Mutating a nanobody against the ribonuclease VapC

The nanobody covers a largely helical surface of the ribonuclease VapC from Caldilineaceae. This surface offers a nonpolar patch of alanine and isoleucine, several arginines, a group of acidic side chains, and a loop bearing a phenylalanine and a tyrosine. All structures and binding effects described here are inferred by computation, not observed.

Target sequence: MGFLIDSAVLIAVERERISLDKITADLTDHPLAMSAITASELLHGVHRAKEAPIRHKRANFVDYLLGLFPVIPVDLEVARIHAVLWAGLAERGEQIGAHDLLIAATARSLNYGVVTFYVREFERIPNLTIYNPAAS

Starting nanobody: EVQLLESGGGLVQPGGSLRLSCAASGRTDRTVVMAWFRQAPGKERELVSEIVGGELINYADSVKGRFTISRDNSKNTLYLQMNSLKPEDTAVYYCNALIKSGGSFTDYWGQGTLVTVSS

In silico complex, binder last:
């Protein structure tokens, strides 16, 4: 089983608040990837940096991550799964952030889990494995 | 926009205690990190303690066993209980939060609160 790493975890790694080595060691033998939504969030952060030295450092780190992890597109298979999950949430009267639902659908299309701090958000998705790197 | 307001600094004798508070206000989607930093005169700002992902707590070696970080989510407030204070703990203490809002990540900083430890 593989895992998709969400942007908050990767930003925490960039800021040296959590170790990428710890995450990869904890998930030895598990393929790691990111969704295209996560890639978009990271790249958005590069374009939001106002000062050139900060923007360059952030761009270099994001480029490194994009080279290290496969980026999984949102295709028709993901869209079909997303629609099922979205309808199920609506029927239960539950909501999840739009980006998080697309990330969850991408993970489900691959039978992958998600690496995230936001356990309570992603727990609303049936049959989704969650790894929280902040938990001991 | 998020604002961080520190309070609780002051003058204290060695061996004494202080409790710092940092109230966060404004719109947030998700907090990634909340932290306390300090800057002593003539020194670089350094991390004192942090909560990552709401659960992972780290302390600088110099404060382990003496300082305790905690968070009250209902009040959106971060605390630092500082016990057994030493003269070398004298610094301006800053609250920091890394917050995800609308797909963007932003660092917020408070203006700081002065802690002076002297006899």
């Amino acid at each position: 089983m593989g895992f998709l790493i969400d942007s908050a975890v990767l930003i925490a790694v960039e800021r040296e608040r959590i170790s990428l080595d710890k995450i990869t060691a904890d998930l030895t033998d598990h393929p790691l990837a990111m969704s295209a939504i996560t890639a978009s969030e990271l790249l958005h952060g590069v374009h939001r940096a106002k000062e050139a030295p900060i923007r360059h450092k952030r761009a270099n780190f994001v480029d490194y991550l994009l080279g290290l992890f496969p980026v999984i597109p949102v295709d028709l298979e993901v869209a079909r799964i997303h629609a099922v999950l979205w309808a199920g949430l609506a029927e239960r009267g539950e909501q999840i952030g739009a980006h998080d639902l697309l990330i969850a659908a991408t993970a489900r299309s691959l039978n992958y889990g998600v690496v995230t701090f936001y356990v309570r958000e992603f727990e609303r998705i049936p049959n989704l494995t969650i790894y929280n790197p902040a938990a001991s | 926009e998020v604002q961080l307001l520190e309070s609780g600094g002051g003058l204290v004798q060695p061996g004494g205690s202080l409790r710092l508070s940092c109230a966060a206000s404004g719109r947030t989607d998700r907090t990634v990190v909340m932290a306390w930093f300090r800057q002593a005169p003539g020194k670089e700002r350094e991390l004192v303690s942090e909560i990552v992902g709401g659960e992972l707590i780290n302390y600088a070696d110099s404060v382990k066993g003496r300082f305790t970080i905690s968070r009250d989510n209902s009040k959106n407030t971060l605390y630092l209980q500082m016990n057994s204070l030493k003269p070398e703990d004298t610094a301006v203490y800053y609250c920091n939060a890394l917050i995800k809002s609308g797909g963007s990540f932003t660092d917020y900083w408070g203006q700081g609160t002065l802690v002076t430890v002297s006899s």

Residues are numbered sequentially along each chain, not by an antibody scheme. Every mutation is in the nanobody, and each design is compared with the parent sequence, the best one up to that point.

Design 1. F105N, in CDR3, underperforms in silico. The phenylalanine rests against target S7, A8 and I11, while the asparagine keeps touching A8 and I11 and forms a hydrogen bond to S7. That bond apparently does not repay the loss of a large ring on a mostly nonpolar patch, and F105 stays.

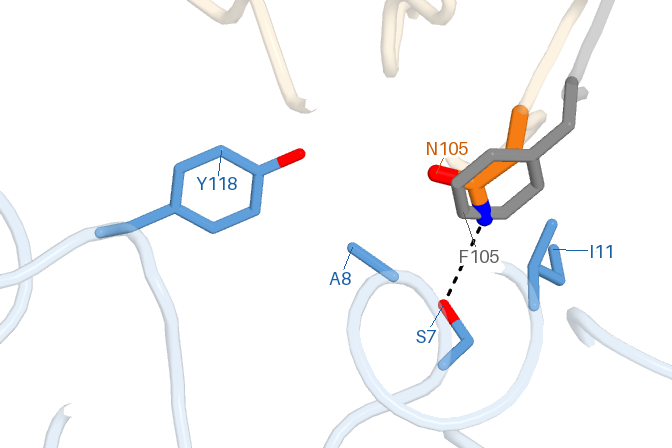
F105N beside target S7, A8, I11 and Y118, with the old side chain in gray, the new one in orange and target residues in blue. These views use one predicted model apiece and draw its polar contacts as dashes; a bond that most other predictions lack is treated as absent in the text.

Design 2. G53K, in CDR2, is predicted to destabilize the complex greatly. The glycine only grazes target F117 and A134, yet with lysine there the nanobody cannot be placed with confidence. A position with so little contact can still matter, perhaps because it has no room for a side chain.

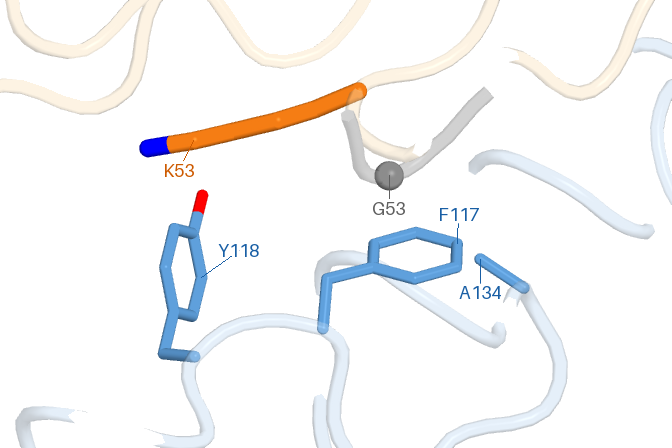
G53K with target F117, Y118 and A134.

Design 3. G53S puts a much smaller residue at the same position and comes out far behind in the prediction. Glycine's light touch on target F117 and A134 again gives way to an uncertain binding geometry. Lysine's length and charge are therefore unlikely to be the whole explanation for the previous result.

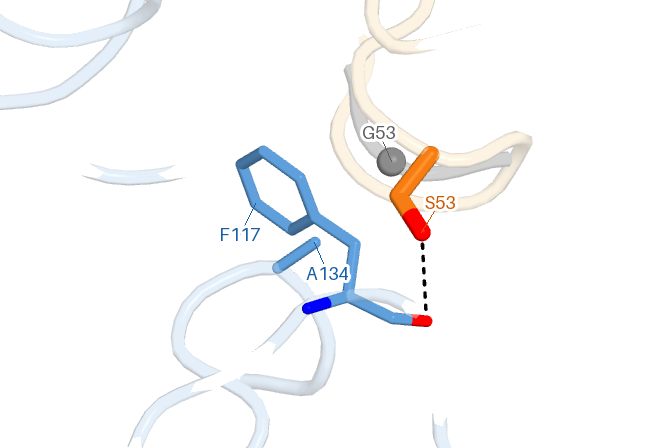
G53S with target F117 and A134.

Design 4. G53E is far inferior by the score. No dependable model shows how the glutamate would sit near target F117 and A134. Positive, neutral and negative replacements all fare badly, which points toward shape as the cause, and the parent sequence keeps its glycine.

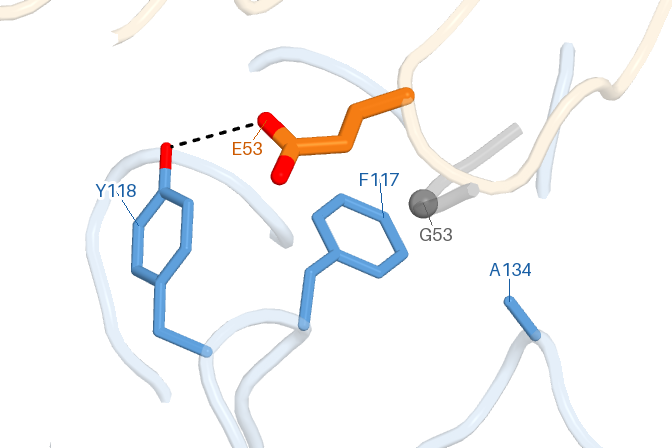
G53E near target F117, Y118 and A134.

Design 5. L56F+L98M, spanning CDR2 and CDR3, comes out behind in the prediction. L56 lies against target I18 and A134, whereas phenylalanine keeps only A134. Methionine at 98 retains leucine's contact with target R15 and adds I11, while nanobody V33 loses its contact with target R17. Neither mutation is tested alone, so the cost cannot be assigned, and both are dropped.

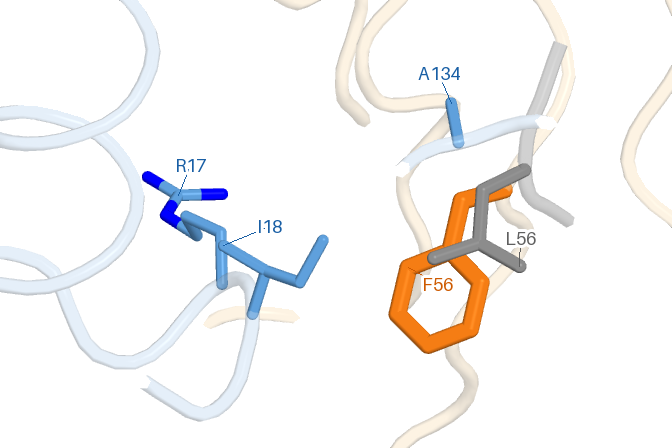
L56F with target R17, I18 and A134.

Design 6. L56K outperforms the parent sequence in silico. Like the phenylalanine before it, lysine keeps the contact with target A134 and gives up I18, so touching I18 seems dispensable. No new salt bridge appears, and the contacts do not explain the gain, although a flexible, charged side chain may suit a partly exposed position. L56K is carried forward.

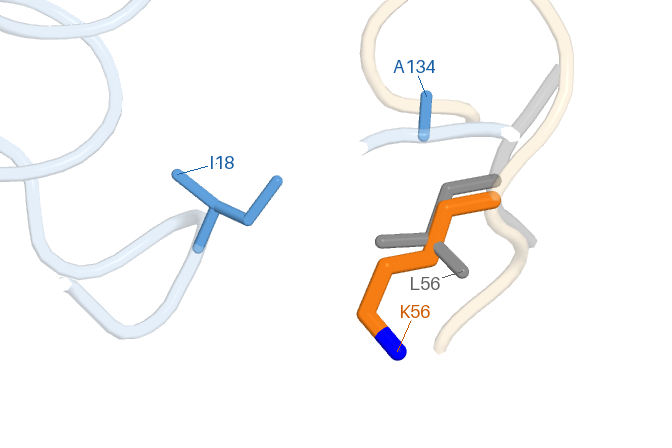
L56K with target I18 and A134.

Design 7. G53D, made on the new parent sequence, underperforms by a wide margin in silico. Where glycine skims target F117 and A134, aspartate yields no reliable arrangement of the two proteins. The shorter acid seems to meet the same difficulty as glutamate.

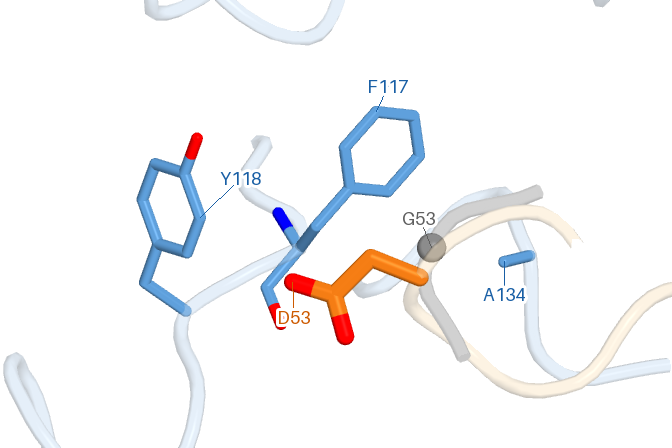
G53D laid onto the pose of the parent sequence, with target F117, Y118 and A134.

Design 8. V52G, one step along CDR2, is predicted to destabilize the complex severely. Valine nestles against target R17 and F117, and without it the nanobody has no convincing placement. Its branched, nonpolar side chain suits both an aromatic ring and the hydrocarbon stem of an arginine. Glycine removes that surface and, by making three glycines in a row, may also loosen the loop. V52 is retained.

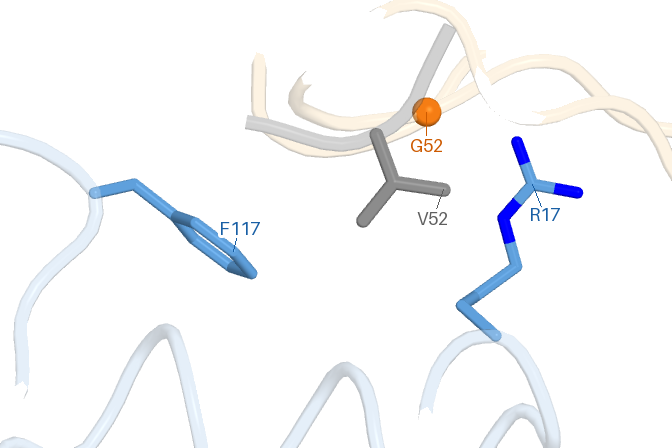
V52G with target R17 and F117.

Design 9. The CDR3 pair F105V+D107Q is far inferior by the score. In the parent sequence, F105 covers target S7, A8 and I11, and D107 forms a salt bridge with target R15. The variant's model is too uncertain to give new contacts. Shrinking a nonpolar side chain while removing a charge pair plausibly weakens two supports at once, but their shares are unknown. Neither mutation is kept.

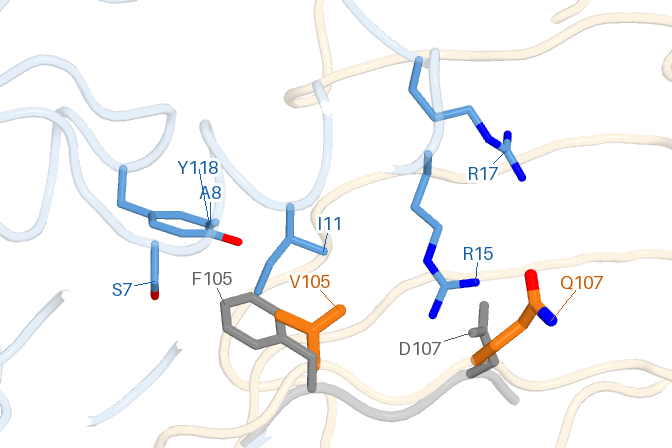
F105V+D107Q with target residues including S7, A8, I11 and R15.

Design 10. G53S, this time in the presence of K56, comes out far behind in the prediction. As before, no trustworthy pose replaces the one in which glycine brushes target F117 and A134. All the results here fit either a very tight space or a backbone conformation that only glycine adopts easily, and G53 remains.

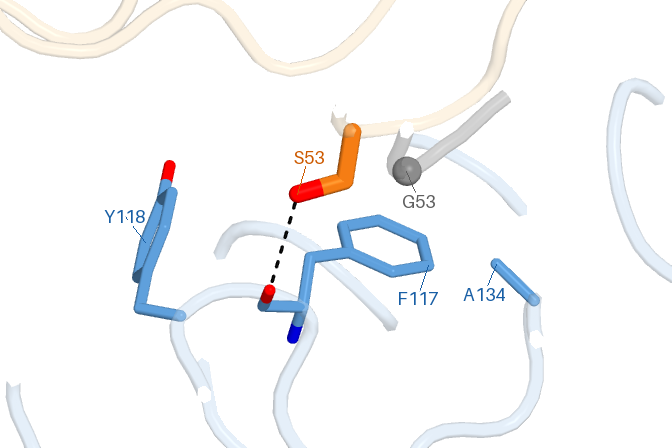
G53S beside target F117, Y118 and A134.

Design 11. K100H, in CDR3, is predicted to stabilize the complex. In the current parent sequence, the lysine forms salt bridges with target E41 and D100 and leans on Y118. Histidine keeps that packing and trades the salt bridges for hydrogen bonds to target E41 and Y118, while nanobody E55 gains a hydrogen bond to target N132. A compact, mostly neutral ring may cost less to strip of water and hold still than a lysine does. K100H joins the parent sequence.

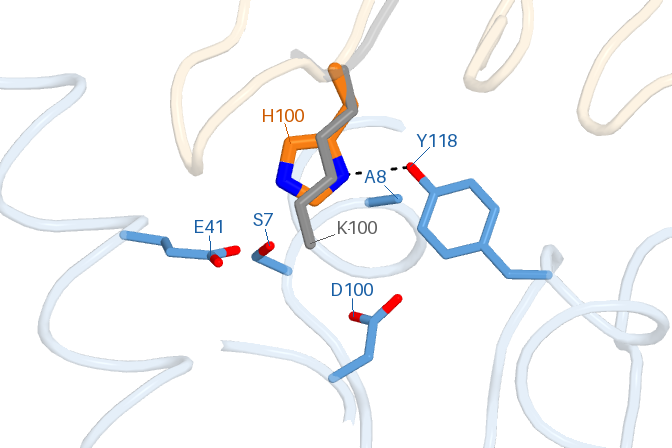
K100H with target S7, A8, E41, D100 and Y118.

Design 12. With L98F, the design comes out about level in the prediction. The ring keeps leucine's contact with target R15 and extends to I11, as methionine did, but the hydrogen bond from nanobody E55 to target N132 disappears. The gain and the loss may offset each other, and L98 stays.

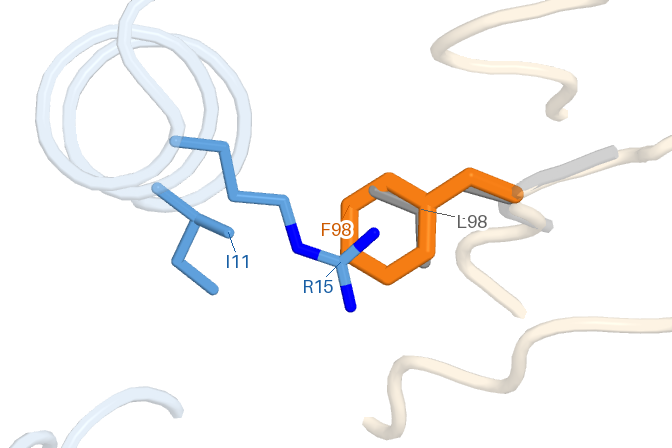
L98F with target I11 and R15.

Design 13. T106D, also in CDR3, performs about the same in silico. Threonine has no lasting contact with the target, whereas aspartate forms a salt bridge with target R48. Such pairs often add little when water already solvates both charges well, which may be the case here. The mutation is not adopted.

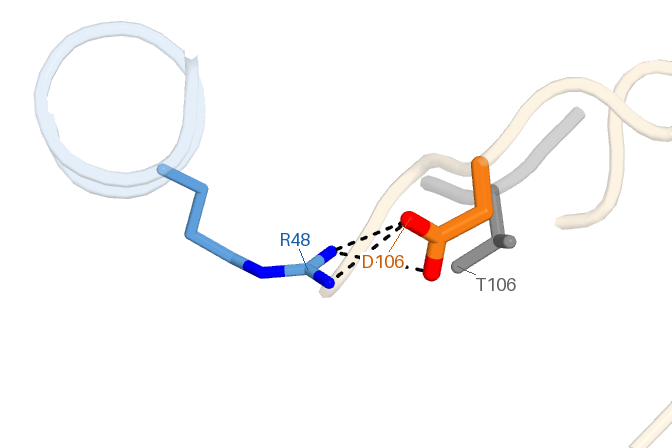
T106D with target R48.

Design 14. V33F+F105Q, in CDR1 and CDR3, is superior by the score. V33 hardly reaches target R17, but phenylalanine lies against both R15 and R17, and arginines are good partners for an aromatic ring. Glutamine at 105 keeps target I11, leaves S7 and A8, and forms a hydrogen bond to R15. Other contacts shift too. Nanobody R30 gains a backbone hydrogen bond to target Y118, and nanobody V32 exchanges target F117 for A12. Nanobody H100 picks up target I11 while losing its hydrogen bonds to E41 and Y118. Neither mutation can be credited alone, and both are carried forward.

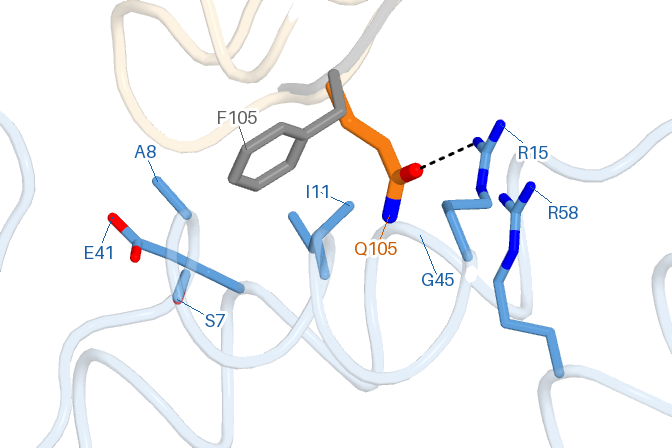
F105Q with target residues including S7, A8, I11 and R15.

Design 15. R30M, in CDR1, underperforms in silico. Methionine preserves both the packing against target Y118 and the backbone hydrogen bond to it, but cannot replace arginine's salt bridges with target D100 and E121. The missing positive charge is the likely cause, so R30 is kept.

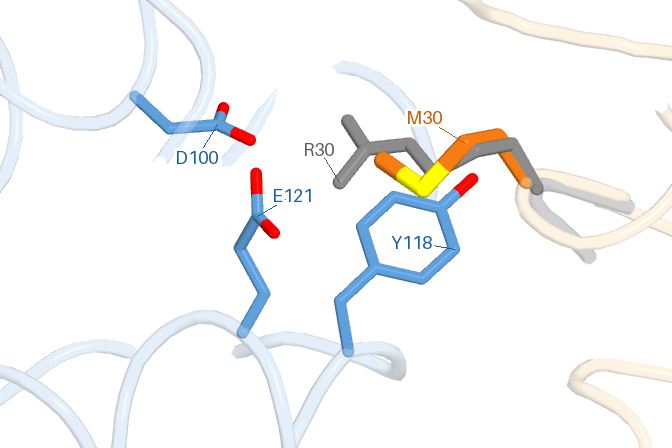
R30M with target D100, Y118 and E121.

The best sequence overall is design 14, which carries V33F+L56K+K100H+F105Q. It comes out far ahead of the starting nanobody in the prediction, and its interface is modelled with confidence.

Final nanobody: EVQLLESGGGLVQPGGSLRLSCAASGRTDRTVFMAWFRQAPGKERELVSEIVGGEKINYADSVKGRFTISRDNSKNTLYLQMNSLKPEDTAVYYCNALIHSGGSQTDYWGQGTLVTVSS

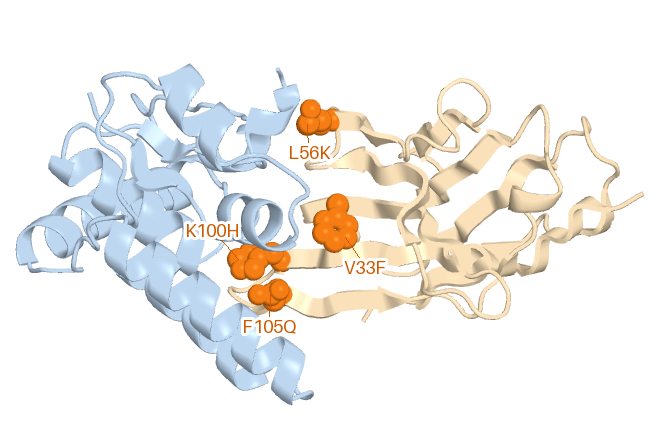
The whole final complex, with the target in pale blue, the nanobody in pale orange and the side chains that differ from the start as orange spheres.

The predictions favor a binder that meets this target's charged groups with opposite charges and surrounds its arginines with nonpolar surface. Nanobody position 30 is better as arginine, facing target D100 and E121. Target R17 is held by nanobody E50, V52 and F33, and target R15 by nanobody D107, L98, Q105 and F33. The acids at 50 and 107 are supported mainly by their modelled salt bridges, since neither is changed alone. An aromatic ring at 33 and glutamine at 105 are favored as a pair.

Nanobody V32, H100 and Q105 cover the helical patch formed by target S7, A8, I11 and A12. Histidine is preferred to lysine at nanobody position 100, and lysine to leucine at 56. The predictions argue most strongly against replacing nanobody G53, removing the side chain of V52, or combining valine at 105 with loss of the acid at 107. They also disfavor F105N and the pair L56F+L98M, and they give no clear reward for a ring at 98 or an added salt bridge from 106.